The target is an FDX-ACB domain-containing protein from Alistipes.

Target sequence: MYLCFICQSEWTMYGVRDRLSAVLRRLKVKYISEPFYPASCRKFSVPKSEPSEYGVEFHIRIDPDDPRRSEVRQAAQHIADAAEEVIRLDIRM

Starting nanobody, numbered sequentially along the chain: QVQLVESGGGLVQAGGSLRLSCAASGRTLSDYDMGWFRQAPGKEREFVAVVESSDGSKDYAHSVKGRFTISRDNAKNTVYLQMNSLKPEDTAVYYCAVMREVDFELRILYWGQGTQVTVSS

The predicted pose of the binder on its target:
């Protein structure tokens, strides 16, 4: 399971990362999280001075038939809906 | 400074096998979790496999279970990915990674440069 938050600030990005991490630990689900700058992934489109968007991706180690998959998706959506500076939540099952 | 060098990538026919190697220099890897990731064109990176340092436990992405085997040789400071029954959908750049787990989270510390695997039908 893959998901990522795209945020307007670094503070919000780390905040949503911490909140979803707490859910995954409570559910005893192993995961990988990695911050990234979405604009810097485009090789020549972003000035060096500062990024405009802040991403965090999650690689969640959970089987397709595990009932915790739905709970993780719902928690991620709730976190994104509650935070004003989350631009987008992308989920790949 | 740690350097990770992947090797063993290439072109292989569907149903074939390939063994990737990731050799580390500059630091002994025996205390770290080691893993493989892959990225196909136009897709996000995905987790493939991990071998944990604590007890040698292994875990795999669902799409590769039963076909791929991760292993490590601490004497050679090397991690391997044995890929059997390869499919065209396994075509990707494969990266090794040095990781450390804290409280269910695997943190990536170092990425390899990547090695191309192409599976033709």
């Amino acid at each position: 399971m893959y998901l990522c938050f795209i945020c307007q600030s670094e503070w919000t990005m780390y905040g949503v990362r911490d909140r979803l991490s707490a859910v995954l630990r409570r559910l005893k689900v192993k995961y990988i999280s990695e911050p990234f700058y979405p604009a810097s992934c485009r090789k020549f489109s972003v000035p060096k001075s500062e990024p405009s968007e802040y991403g965090v991706e999650f690689h969640i180690r959970i089987d397709p038939d595990d009932p915790r998959r739905s709970e993780v998706r719902q928690a991620a959506q709730h976190i994104a809906d509650a935070a004003e500076e989350v631009i987008r939540l992308d989920i790949r099952m | 400074q740690v350097q990770l060098v992947e090797s063993g990538g290439g072109l292989v026919q569907a149903g074939g096998s390939l063994r990737l190697s990731c050799a580390a220099s500059g630091r002994t890897l025996s205390d770290y979790d080691m893993g493989w990731f892959r990225q196909a064109p136009g897709k996000e990176r995905e987790f493939v496999a991990v071998v944990e340092s604590s007890d040698g436990s292994k875990d795999y992405a669902h799409s590769v279970k039963g076909r791929f085997t991760i292993s490590r040789d601490n004497a050679k400071n090397t991690v391997y990915l044995q890929m059997n029954s390869l499919k065209p959908e396994d075509t990707a750049v494969y990266y090794c990674a040095v990781m450390r787990e804290v409280d269910f989270e695997l943190r990536i510390l170092y990425w390899g440069q990547g090695t191309q695997v192409t599976v033709s039908s």

All structures and binding effects described here are predicted by computation, not measured in a laboratory.

## Mutant 1

The starting nanobody is the first working design. Its CDR3 arginine 107, which makes no steady target contact, changes to proline. The mutant ranks far lower, with no reliable binding pose. Proline restricts the backbone and lacks an amide hydrogen, so it may distort the neighbouring stretch that pairs with target Tyr31.

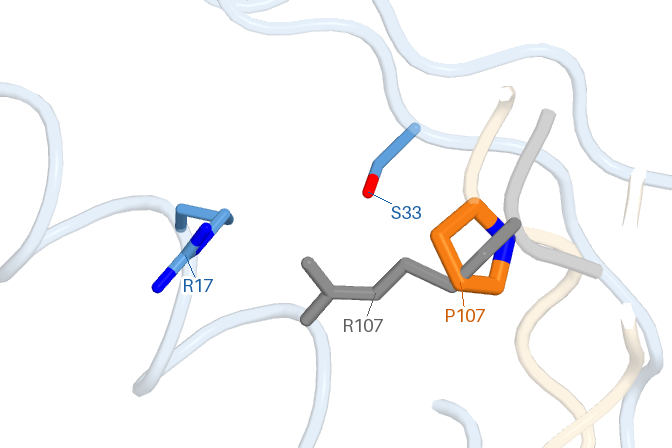
Arginine 107 to proline near target Arg17 and Ser33, with the old side chain gray, the new one orange and target residues blue. Here and below, any dashes link polar atoms that lie close in one sampled model; the text counts only contacts that most of the models share.

## Mutant 2

Three CDR3 residues change: glutamate 105 to phenylalanine, leucine 106 to tryptophan and arginine 107 to tryptophan. Glu105 hydrogen-bonds to target Tyr31 and Ser33, while Leu106 makes a backbone hydrogen bond with Tyr31 and lies against Ile32 and Arg61.

The ranking falls sharply, and no convincing complex emerges. Crowding or lost hydrogen bonds could be responsible, but the mutations cannot be separated.

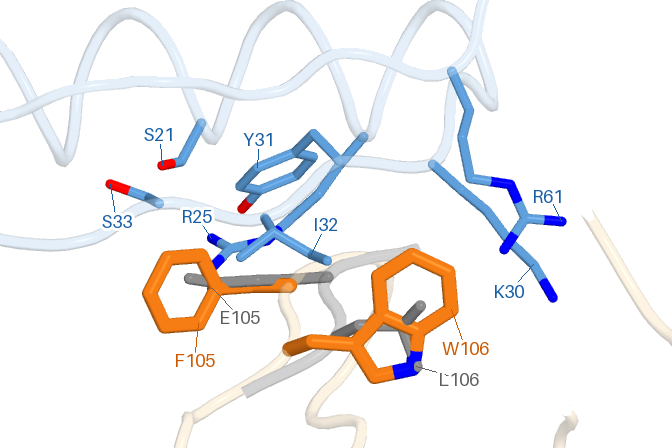
Leucine 106 to tryptophan and glutamate 105 to phenylalanine, with target Tyr31, Ile32, Ser33 and Arg61.

## Mutant 3

This mutant combines aspartate 103 to glycine, phenylalanine 104 to tyrosine and leucine 106 to isoleucine. In CDR3, Asp103 forms a salt bridge with target Arg25. Phe104 nestles against target Arg25, Lys28, Val29 and Lys30 and pairs backbone to backbone with Tyr31.

It ranks about level and is not kept. Tyr104 preserves the old contacts and adds packing on Tyr31, while Ile106 keeps its hydrogen bond and Ile32 but leaves Arg61. Gly103 releases Arg25, and the nanobody's Arg45 loses salt bridges to target Glu34 and Glu57. Gains and losses may cancel.

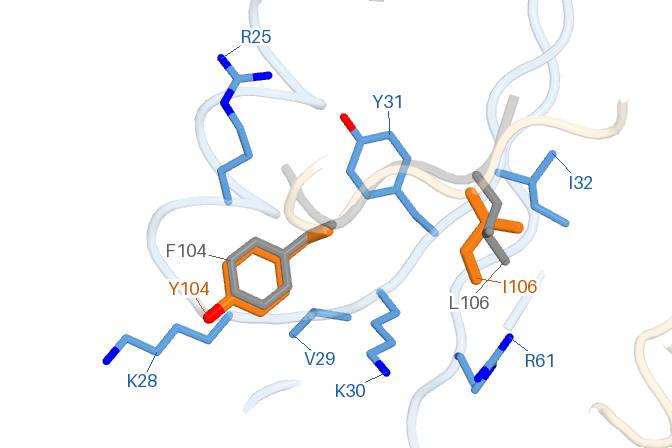
Phenylalanine 104 to tyrosine and leucine 106 to isoleucine, with target Arg25, Lys28 through Ile32, and Arg61.

## Mutant 4

Phenylalanine 104, on the target patch formed by Arg25 and Lys28 through Lys30, changes to histidine. This ranks much lower, and its placement is uncertain. The smaller, more polar ring probably packs poorly against Val29 and the hydrocarbon stems of the basic residues.

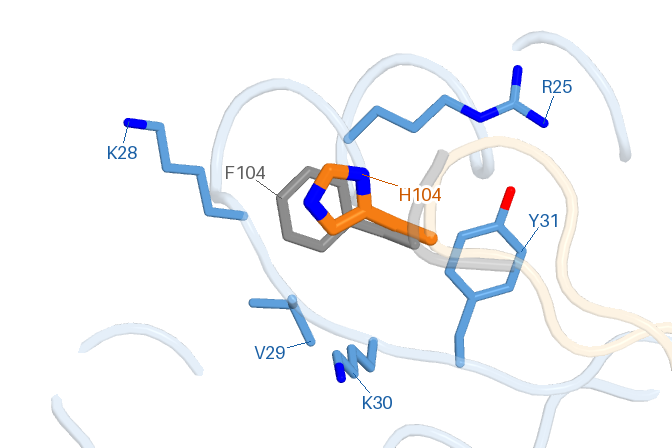
Phenylalanine 104 to histidine beside target Arg25 and Lys28 through Tyr31.

## Mutant 5

The mutations are phenylalanine 104 to arginine, glutamate 105 to tyrosine and leucine 106 to valine, spanning the CDR3 segment that runs along target Tyr31. The result ranks far lower, without a dependable pose. Placing arginine among the target's positive charges is one plausible cause, though any of the changes could contribute.

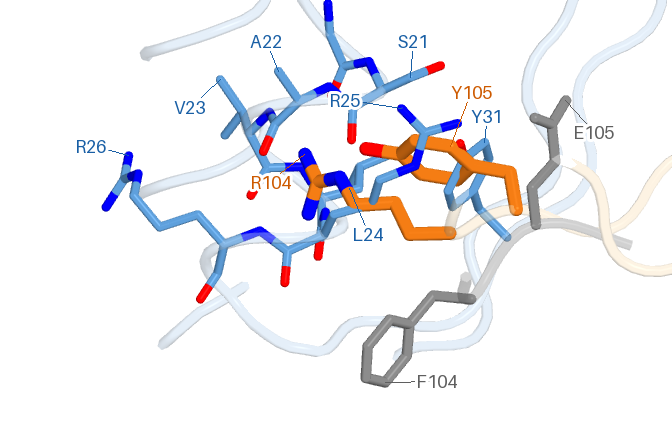
Phenylalanine 104 to arginine and glutamate 105 to tyrosine, overlaid on the working design's pose near target Leu20 through Arg26 and Tyr31.

## Mutant 6

Changing phenylalanine 104 to alanine removes the ring lying against target Arg25, Lys28, Val29 and Lys30. The mutant ranks far lower and has no well-defined pose. Alanine can still make backbone hydrogen bonds, so the ring's packing appears to be what matters.

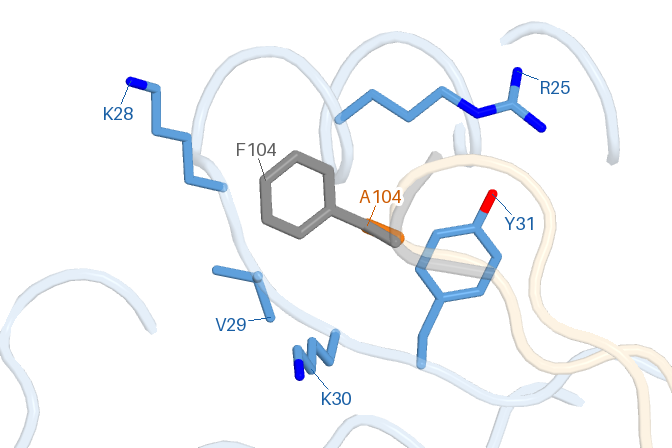
Phenylalanine 104 to alanine, with target Arg25 and Lys28 through Tyr31.

## Mutant 7

In CDR2, glutamate 52 changes to proline. The glutamate forms salt bridges with target Lys30 and Arg61. The ranking is essentially unchanged, and Glu52 stays. Pro52 makes no lasting contact, suggesting that those bridges add little, perhaps because water competes for the charges.

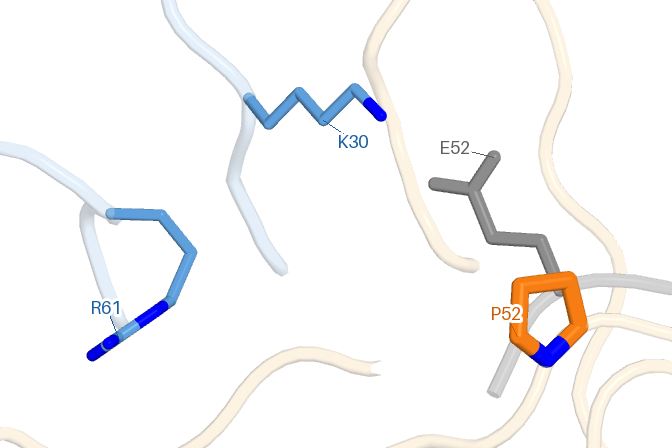
Glutamate 52 to proline beside target Lys30 and Arg61.

## Mutant 8

Glutamate 52 to threonine joins phenylalanine 104 to isoleucine and glutamate 105 to serine. The original residues reach target Lys30 and Arg61, the Arg25 patch, and Tyr31 and Ser33, respectively. Together the mutations rank much lower, leaving the docking unresolved. Since position 52 tolerates proline, the CDR3 changes are the likelier cause.

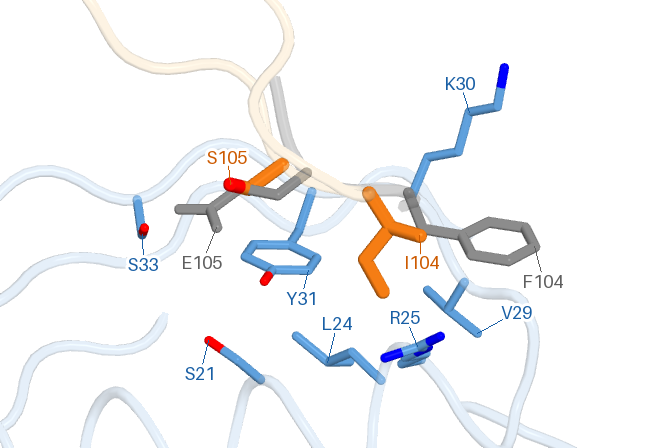
Phenylalanine 104 to isoleucine and glutamate 105 to serine, with target Arg25, Val29, Lys30, Tyr31 and Ser33.

## Mutant 9

Glutamate 105 to glycine removes the side chain that rests on target Tyr31 and hydrogen-bonds to it and Ser33. This mutant ranks lower.

Gly105 only grazes Tyr31. The nanobody's Phe104 loses its backbone bond to Tyr31, and Asp103 and Leu106 lose some packing. New contacts, including nanobody Met99 with target Ile32, apparently fail to compensate. Glutamate may help hold the whole segment in place.

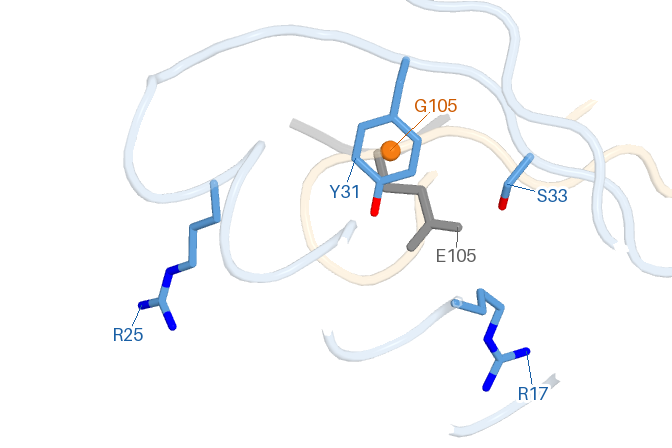
Glutamate 105 to glycine near target Arg25, Tyr31 and Ser33.

## Mutant 10

Glutamate 101 to arginine accompanies aspartate 103 to glycine and leucine 106 to isoleucine. In CDR3, Glu101 brushes target Lys30, Asp103 pairs with Arg25, and Leu106 touches Tyr31, Ile32 and Arg61.

The mutant ranks far lower, with no trustworthy pose. Mutant 3 tolerates the latter two changes, so repulsion between Arg101 and Lys30 is plausible, but that mutant also has Tyr104.

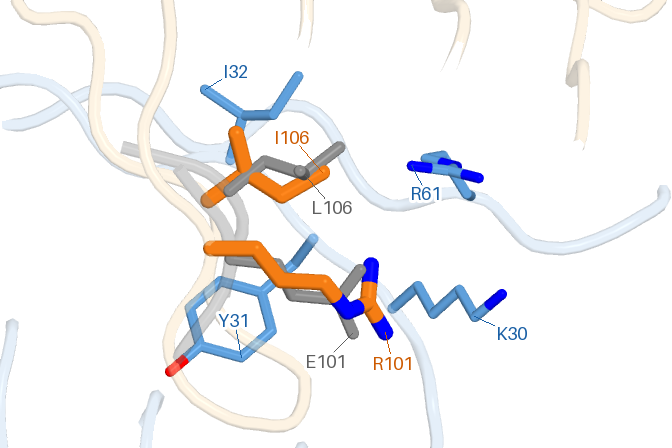
Leucine 106 to isoleucine and glutamate 101 to arginine, with target Lys30 through Ile32 and Arg61.

## Mutant 11

Arginine 107, which has no persistent target partner, changes to tyrosine. The mutant ranks higher and becomes the working design.

Tyr107 makes only a glancing contact with target Arg25. Meanwhile, nanobody Arg45 loses its bridge to target Glu57, and Leu106 leaves Arg61. These contacts do not explain the gain, though removing a positive charge near target Arg17 and Arg25 may help.

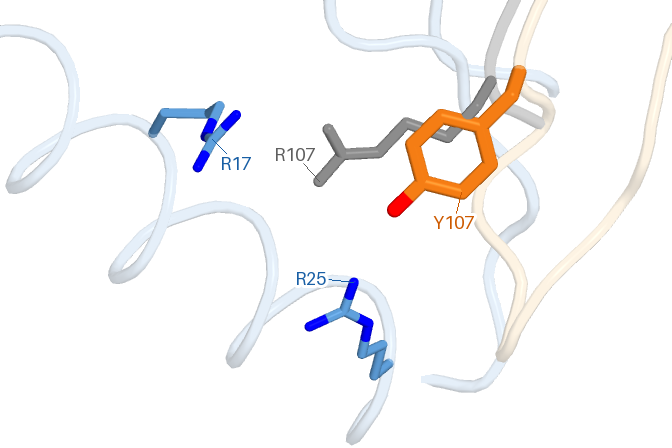
Arginine 107 to tyrosine near target Arg17 and Arg25.

## Mutant 12

With Tyr107 carried forward, phenylalanine 104 changes to aspartate at the target's Arg25, Lys28, Val29 and Lys30 patch. The ranking drops steeply, and no clear pose is found. Even among basic residues, a negative charge seems unable to replace a broad nonpolar ring.

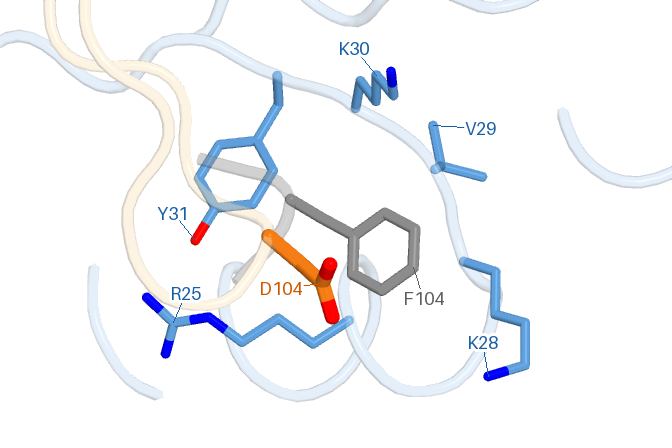
Phenylalanine 104 to aspartate, overlaid on the working design's pose beside target Arg25 and Lys28 through Tyr31.

## Mutant 13

Aspartate 103 changes to glycine on its own. In the working design it holds target Arg25 through packing, a salt bridge and a backbone hydrogen bond. This ranks far lower, with no credible docking. Lost pairing and a looser loop may both matter. Mutant 3 accommodates the same glycine, so the cost seems to depend on its neighbours.

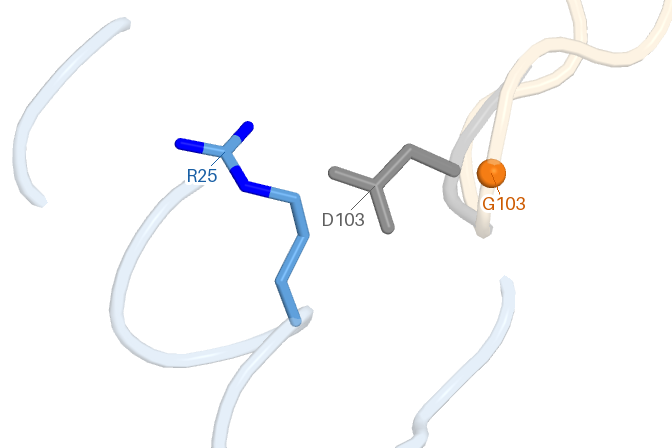
Aspartate 103 to glycine beside target Arg25.

## Mutant 14

Next comes glutamate 105 to asparagine. Here Glu105 forms a salt bridge with target Arg25 as well as its bonds to Tyr31 and Ser33. The mutant ranks lower.

Asn105 still rests on Tyr31 but makes none of those polar links, probably because it is shorter and uncharged. Nanobody Arg45 regains target Glu57 but loses its backbone bond to His59.

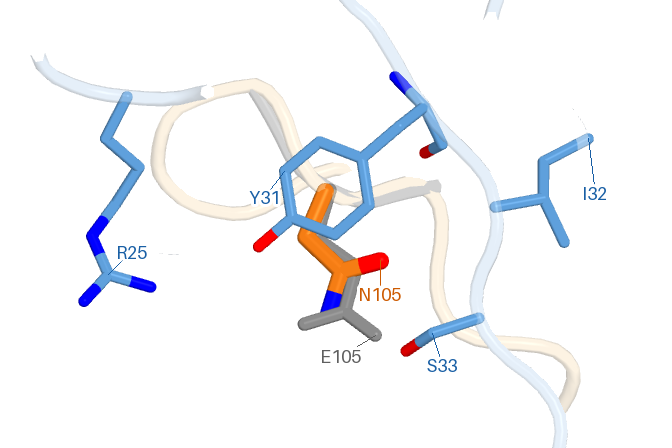
Glutamate 105 to asparagine, with target Arg25 and Tyr31 through Ser33.

## Mutant 15

Valine 102 to histidine joins phenylalanine 104 to tyrosine and leucine 106 to isoleucine. CDR3's Val102 has no steady contact, Phe104 covers the target's Arg25 patch, and Leu106 touches Tyr31 and Ile32. The combination ranks higher and is adopted as the working design.

His102 also stays clear of the target. Tyr104 keeps the ring's contacts, and Ile106 adds packing on target Lys30. Isoleucine's preference for extended backbones may suit pairing with Tyr31, but no single mutation can be credited.

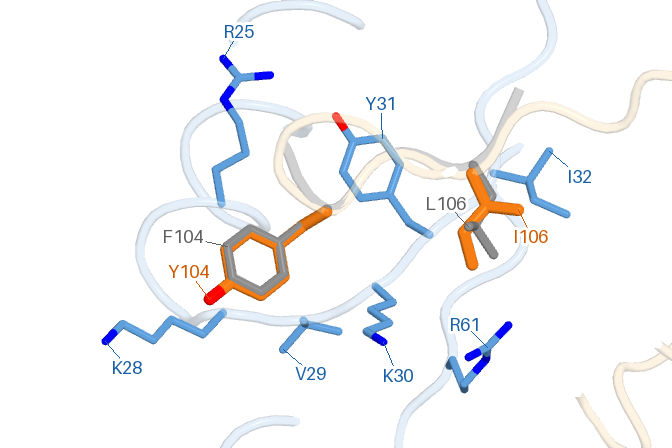
Phenylalanine 104 to tyrosine and leucine 106 to isoleucine, with target Arg25 and Lys28 through Ile32.

## Mutant 16

The mutations are aspartate 59 to glutamine, tyrosine 104 to tryptophan and glutamate 105 to phenylalanine. CDR2's Asp59 forms a salt bridge with target Arg61, Tyr104 occupies the Arg25 patch, and Glu105 bonds to Tyr31 and Ser33.

This mutant ranks much lower, and its pose is unreliable. Removing two acids and enlarging the ring could each do harm.

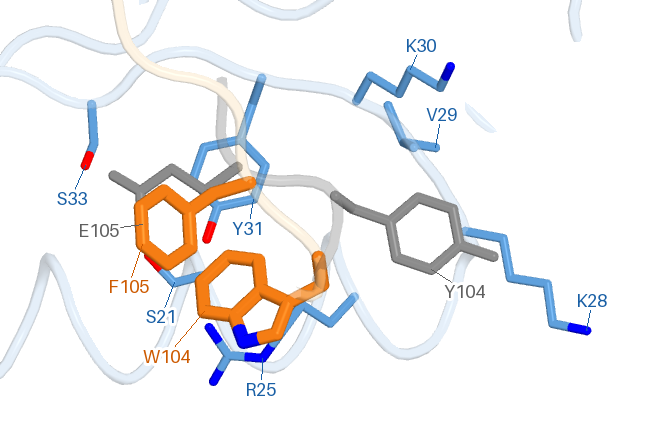
Tyrosine 104 to tryptophan and glutamate 105 to phenylalanine, overlaid on the working design's pose near target Arg25, Lys28 through Tyr31, and Ser33.

## What the predictions favor

Mutant 15 is the best design, carrying His102, Tyr104, Ile106 and Tyr107. It ranks far higher than the start, and its predicted interface is moderately confident.

Final sequence: QVQLVESGGGLVQAGGSLRLSCAASGRTLSDYDMGWFRQAPGKEREFVAVVESSDGSKDYAHSVKGRFTISRDNAKNTVYLQMNSLKPEDTAVYYCAVMREHDYEIYILYWGQGTQVTVSS

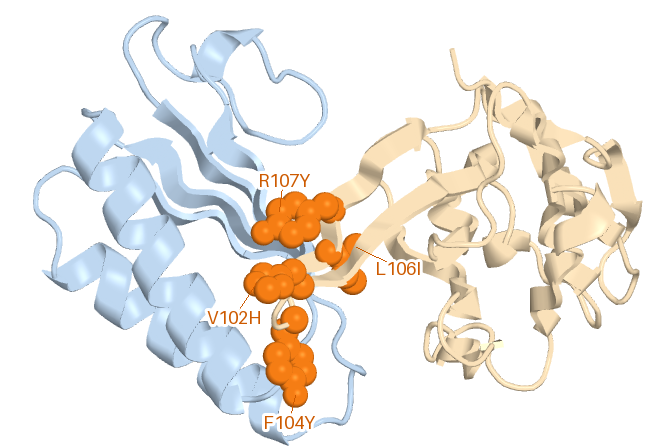
The final complex, with the target pale blue, the nanobody pale orange and side chains that differ from the start as orange spheres.

The predictions favor a CDR3 that pairs its backbone with target Tyr31. Nanobody position 104 does best with phenylalanine or tyrosine against the Arg25 patch, flanked by Asp103 for target Arg25 and Glu105 for Tyr31 and Ser33. Position 106 suits leucine or isoleucine against target Ile32, and tyrosine outranks arginine at 107.

Outside CDR3, nanobody Glu52 appears dispensable. Other contacts persist but are never tested alone, including framework Phe37 on target Ile32, Phe47 and CDR2's Asp59 on Arg61, Glu44 with Arg92, and Lys65 with Asp63.

The predictions disfavor small or charged residues or histidine at 104, shortening Glu105, and proline at 107. Less certainly, they argue against clusters of bulky rings in CDR3 and added positive charge facing this basic surface.